The target is a minor tail protein. The site is a patch of strands and loops rich in small residues, with backbone available for hydrogen bonding, and the binder is an antibody Fv.

Target sequence: MAVGRRFHSVTQRLTGAPVATGDTVVWRAPWPCRVTHIRAYRTGGAANAVNAKINSTNVLSANLTAGSSAFASGATDQTDDAGVGSGKMAAGDVLAFTVVSGDGTLLVLQADIEIDKDVTEL

Starting design: VH: QVQLKESGPGLVAPSQSLSITCTVSGFSLKHFQVSWIRQPPGKGLEWLGVIQGDGSAHYNSAFLSRLSISKDNSKSQVFLKMNSLQTDDTAIYYCVRQTNNGLDVWGAGTTVTVSS VL: DVLMTQTPLSLPVSLGDQASISCRSSQSLVGGGGYSLLEWYLQKPGQSPQLLIYKASDRFSGVPDRFSGSGSGTDFTLKINRVEAEDLGLYYCFQDAYLPWTFGGGTKLEIK

Predicted complex (target, then binder):
Amino acid sequence: MAVGRRFHSVTQRLTGAPVATGDTVVWRAPWPCRVTHIRAYRTGGAANAVNAKINSTNVLSANLTAGSSAFASGATDQTDDAGVGSGKMAAGDVLAFTVVSGDGTLLVLQADIEIDKDVTEL
Amino acid sequence: QVQLKESGPGLVAPSQSLSITCTVSGFSLKHFQVSWIRQPPGKGLEWLGVIQGDGSAHYNSAFLSRLSISKDNSKSQVFLKMNSLQTDDTAIYYCVRQTNNGLDVWGAGTTVTVSS
Amino acid sequence: DVLMTQTPLSLPVSLGDQASISCRSSQSLVGGGGYSLLEWYLQKPGQSPQLLIYKASDRFSGVPDRFSGSGSGTDFTLKINRVEAEDLGLYYCFQDAYLPWTFGGGTKLEIK
């Protein structure tokens, strides 16, 4: 039976003086899904570059500069079911946010996740 | 084959505005970033700003008051606008694809001369 | 702004020599994952710049192995083993760790 698309959101709030660079594991996928977007908001400092990883592979092909007055967003290629940058996760895959660089004192990070993306297209 | 191609006015009078169009092919502006970089005659490279997949832009603070970067994803075009040109804004202007691994594909550049 | 200082400004060589170009940043470029966010570009005469090295030491696709990058943090070196005629031109280092992203002043590699 086809059902509508299901969505999940993974969020993380990081603080520091400044926020430390590196990876923060935030989620283990319990079912197959796709990260469709990475979103980032910063306060303090001048800028942060961020990404995310599925296991050890970057989610975005270009690092995202966080927004300071609104969230900035990076999209995966939702038309690609296999390649780097597609956002595909198998059950058991691990999602981490990456603080690549910068000097913000607060980062709010979000991954948008779509489950059963193709169900409505049967 | 990823390509970027700049199209600009060539000659512009001082105090006027510059508009340059970057037409891209072989990649999606929704998933990649484009930077603008210029090179004055006989001088080094200068980063002007970047536009991200979601349309948000970040600028070099030296140009912040007079520089605007925008895009049209459906036309595969990125736009640079710079107001209040002076003769020292004479340069080759490049649009460049930016990735995690740097500025990997450069346009050929367009020469802009600011002269009365 | 992160200041990127390249030395020398001009580097005259004979073909087959080893060349070494230095880049120094005013603050550490080490980012997430332990990499330095430092790249090297070559601009051959009459051409657009081209990417040579990223993450301070990783060669970009198609770049000959006579090019090597080294260094971390604030001090970086590009070496060219056995300079060829096609290697002549302007070399730039670039940081994309901190906005605004900044280039070094350039080093001209030229025949002595």

Numbering is sequential along each chain; binder residues carry VH or VL, and unprefixed residues belong to the target. Initially, VH lies along Leu60 to Thr65 and Ser73 to Asp77, while VL meets Ala47 and Val100 to Gly102. All structures and outcomes here are computed, not measured by experiment.

## VH F32L + VL G32Y

This pair is predicted to stabilize the complex and is carried forward. In CDR-L1, VL Gly32 offers only a backbone hydrogen bond to Val100. Tyrosine keeps it, lies against Gly22, Asp23, Lys53, Thr98 and Val100, and hydrogen-bonds to Asp23 and Lys53. In CDR-H1, leucine settles against Ser61, which phenylalanine only grazes, although VH His31 loses its backbone bond to that serine. The tyrosine looks the larger contributor, but this variant cannot separate the two.

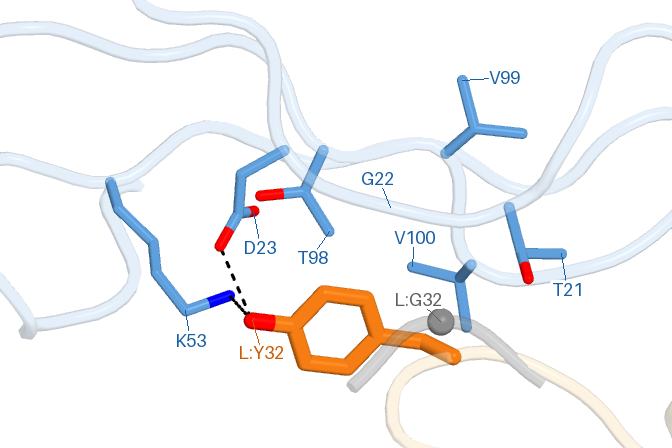
VL G32Y near Asp23, Lys53 and Val100, with the old side chain gray, the new one orange and target residues blue. Dashes in these pictures mark polar contacts in a single prediction; some don't hold up in repeat predictions, and the text doesn't count them.

## VH S56E

The prediction for VH S56E is a setback. This CDR-H2 serine just brushes Ala72, and glutamate makes only glancing contact with Gly67 and Ala72. Meanwhile, packing is lost between VH Gln52 and Thr65 and between VL Tyr98 and Asp103. A charge without a partner may unsettle the interface.

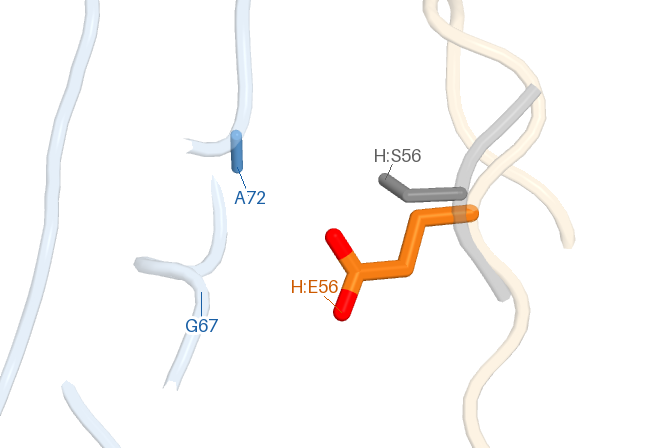
VH S56E beside Gly67 and Ala72.

## VL Y32F

With VL Y32F, predicted binding worsens sharply. Phenylalanine preserves the backbone bond to Val100 and much of the packing, even reaching Thr21, but loses Lys53 and the hydrogen bond to Asp23. Only the hydroxyl has been removed, which suggests that its ability to both donate and accept hydrogen bonds matters between these opposite charges.

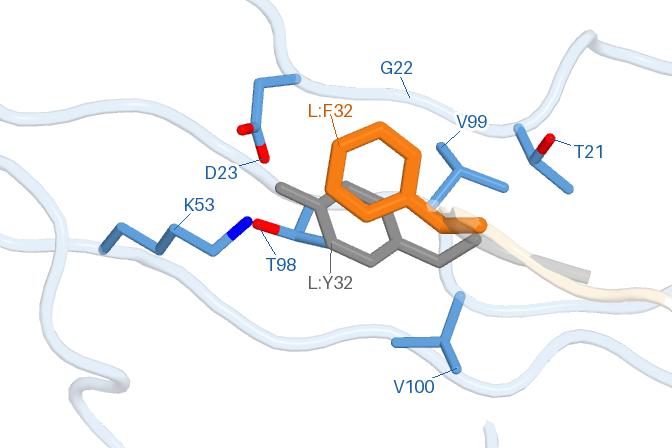
VL Y32F among Thr21, Asp23, Lys53 and Val100.

## VH H31R + VL L99F

Set against the best design so far, this variant is superior in modelled binding, and both substitutions stay. In CDR-H1, arginine gives up histidine's contact with Ala75 and its bond to the Thr76 backbone, but remains against Thr76 and forms a salt bridge with Asp77. In CDR-L3, phenylalanine extends leucine's packing on Ala47 to Ala46 and Thr65. Either change could account for the gain.

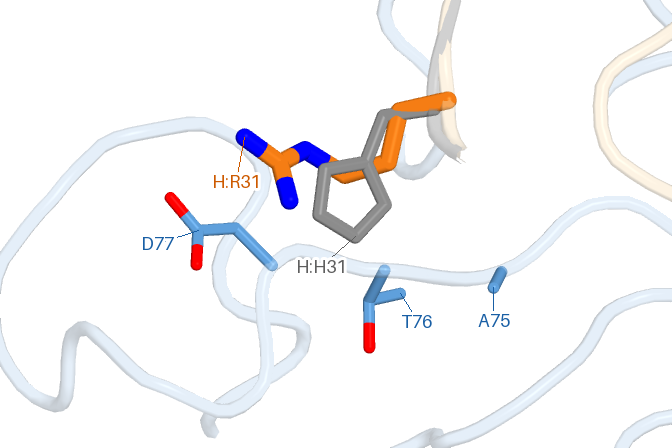
VH H31R beside Ala75, Thr76 and Asp77.

## VH H58L

This substitution leaves the computed stability of the complex about unchanged, so histidine stays. Both side chains rest on Thr65 from CDR-H2, suggesting a simple packing contact that does not require the imidazole.

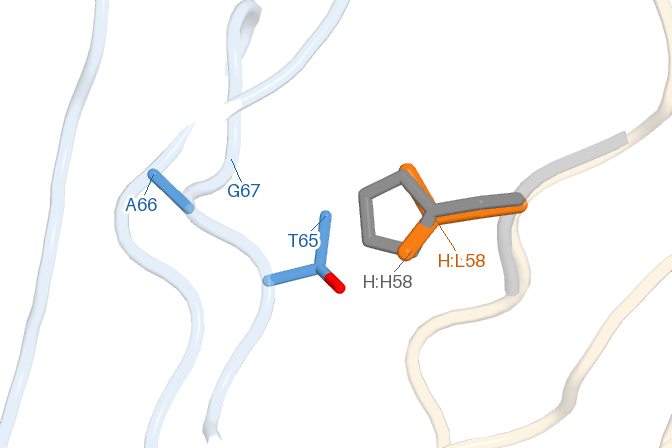
VH H58L near Thr65, Ala66 and Gly67.

## VH Q33N

VH Q33N is a predicted improvement and joins the best design so far. The shorter CDR-H1 amide still hydrogen-bonds to the Asn63 backbone but no longer leans on Ala62. No new contact explains the gain; perhaps a less flexible side chain makes the same bond at lower cost.

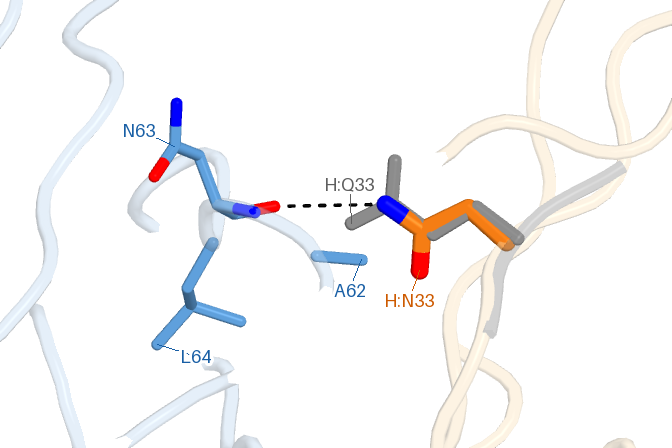
VH Q33N alongside Ala62, Asn63 and Leu64.

## VH D54N

Modelled binding is far worse with VH D54N. In CDR-H2, asparagine keeps aspartate's bond to the Ser73 backbone but loses its packing against Ala72 and Ser73. VH Asn33 also lets go of Asn63, and VH Gln52 trades its packing and backbone bond at Thr65 for a bond to the side chain. Since the two residues are nearly the same size, the carboxylate probably helps organize this region.

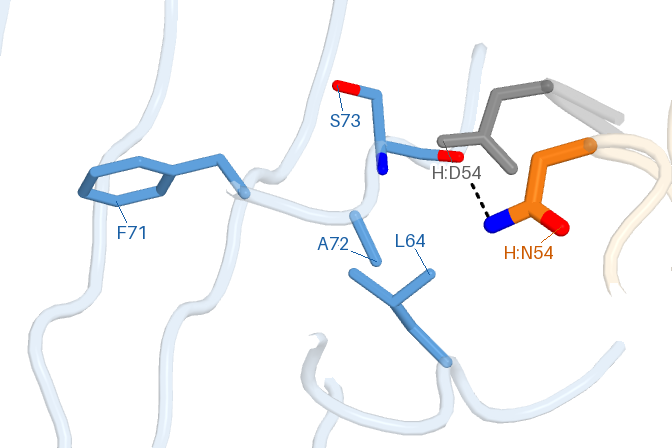
VH D54N near Phe71, Ala72 and Ser73.

## VL A97Y

In predicted binding, VL A97Y is hard to distinguish from the best design so far, and it is not adopted. Alanine in CDR-L3 scarcely reaches Ser101 and Gly102, whereas tyrosine sits against both. However, VL Tyr98 loses Gly102, so the gain and loss may cancel.

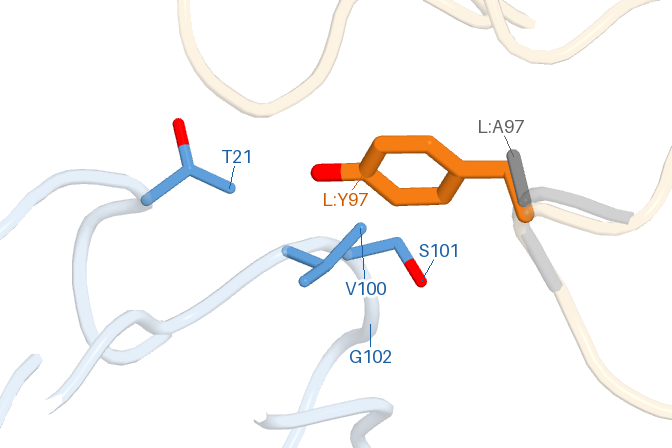
VL A97Y beside Ser101 and Gly102.

## VH R31V

VH R31V leaves the modelled complex about as stable as before, and arginine is retained. Valine touches Asp77 but forfeits the salt bridge and the Thr76 contact, while VH Asn100 gains a bond to the Ala62 backbone. The salt bridge therefore appears dispensable, a caution against crediting it for the earlier paired gain.

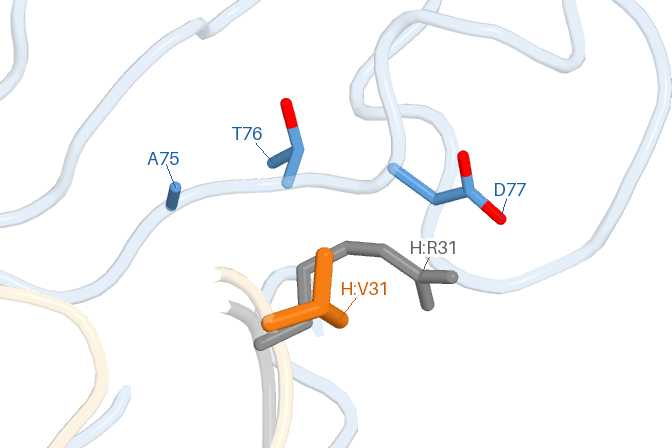
VH R31V facing Thr76 and Asp77.

## VH T99S + VL F99I

Together, these substitutions are a computed setback. In CDR-H3, threonine and serine alike merely skim Ser61 and Ala62. In CDR-L3, isoleucine holds Ala47 but loses phenylalanine's contact with Thr65. Its shorter reach is the likelier cause, although neither substitution is tested alone.

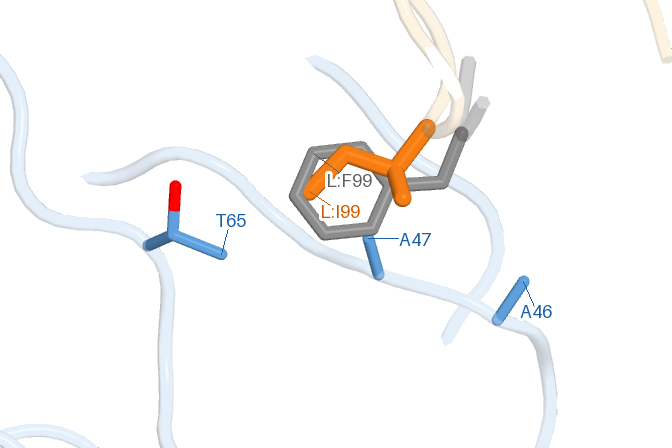
VL F99I near Ala46, Ala47 and Thr65.

## VH N100I

Expected binding holds roughly steady with VH N100I, which is not carried forward. This CDR-H3 asparagine uses its side chain to hydrogen-bond to the backbone of Leu60, Ser61 and Asn63. Isoleucine cannot, but it keeps the main-chain bond to Ser61, still covers Ser61 and Ala62, and adds Asn58. Extra packing plausibly offsets the lost polar contacts.

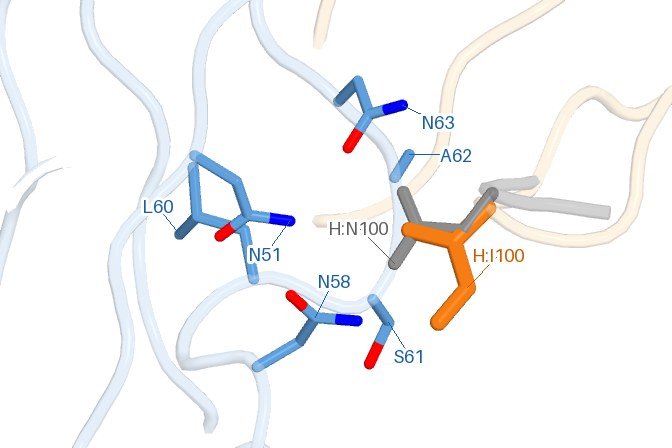
VH N100I among Asn58, Leu60, Ser61, Ala62 and Asn63.

## VL A97L + VL F99Y

Compared with the best design so far, this variant is far inferior in predicted binding. Locally it looks attractive: VL Leu97 presses on Ser101 more closely than alanine does, and VL Tyr99 keeps the ring's contacts while adding a hydrogen bond to Thr65. Between them, however, VL Tyr98 loses Gly102 and Asp103. A disturbed CDR-L3 or the cost of burying a hydroxyl could be responsible.

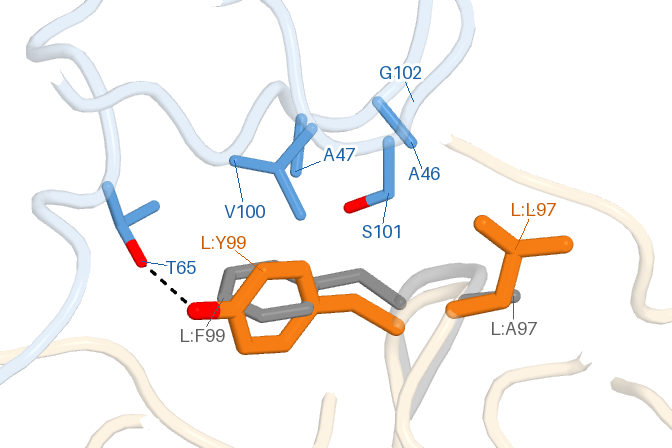
VL A97L + VL F99Y near Ala47, Thr65, Ser101 and Gly102.

## VL Y32W + VL Y98T

This pair is predicted to destabilize the complex. Tryptophan reproduces the contacts of VL Tyr32 except for the hydrogen bond to Lys53, consistent with an indole that can donate but is a poor acceptor. Threonine makes no lasting contact where VL Tyr98 covers Gly102 and Asp103. Both losses may contribute.

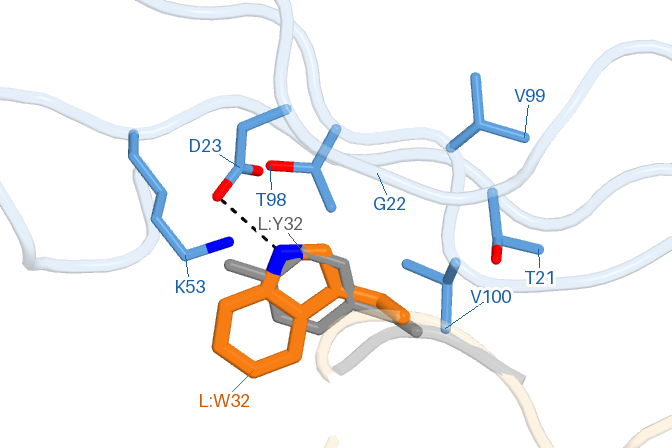
VL Y32W among Gly22, Asp23, Lys53 and Val100.

## VL G31R + VL L37Y

Computed binding worsens with these CDR-L1 substitutions. The original glycine and leucine hover at the edge of contact. Arginine now meets Ser101 and bonds to the Gly102 backbone, and tyrosine rests on Val100, but VL Tyr98 again loses Gly102 and Asp103. The larger side chains may be crowding it out.

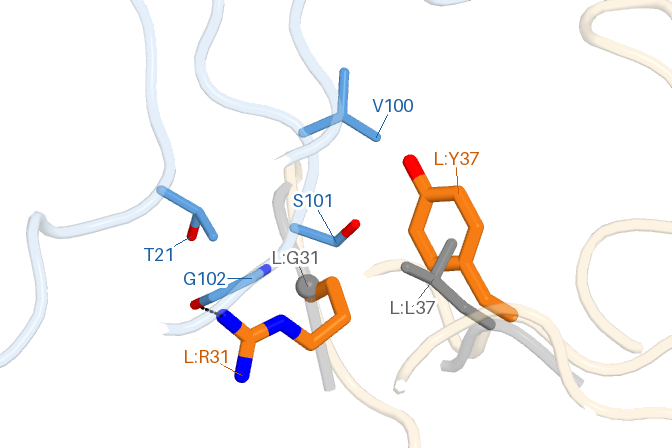
VL G31R + VL L37Y beside Val100, Ser101 and Gly102.

## The resulting design

The best design overall carries VH H31R + F32L + Q33N and VL G32Y + L99F. It is predicted to bind far better than the start, with a confidently modelled interface.

Final sequence: VH: QVQLKESGPGLVAPSQSLSITCTVSGFSLKRLNVSWIRQPPGKGLEWLGVIQGDGSAHYNSAFLSRLSISKDNSKSQVFLKMNSLQTDDTAIYYCVRQTNNGLDVWGAGTTVTVSS VL: DVLMTQTPLSLPVSLGDQASISCRSSQSLVGYGGYSLLEWYLQKPGQSPQLLIYKASDRFSGVPDRFSGSGSGTDFTLKINRVEAEDLGLYYCFQDAYFPWTFGGGTKLEIK

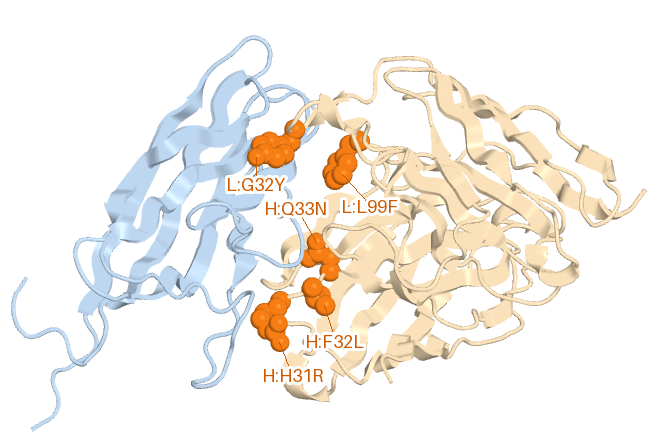
The whole final complex, with the target pale blue, the binder pale orange and side chains that differ from the start as orange spheres.

## What this target wants

On VL, the predictions favor tyrosine at position 32, its hydroxyl linking Asp23 and Lys53. Less directly, since the evidence comes from paired substitutions, they favor VL Tyr98 over Gly102 and Asp103, and VL Phe99 spanning Ala47 and Thr65.

On VH, they favor short polar side chains that engage target backbone: VH Asn33 at Asn63 and especially VH Asp54 at Ser73. VH Leu32 fits against Ser61, though its own contribution is unknown. There is more latitude at VH 31 (arginine or valine), VH 58 (histidine or leucine) and VH 100 (asparagine or isoleucine).

The predictions argue against removing the VL Tyr32 hydroxyl, neutralizing VH Asp54 or placing glutamate at VH 56. Extra bulk at VL 31, 37 or 97 also goes unrewarded, apparently because its new contacts come at the expense of VL Tyr98.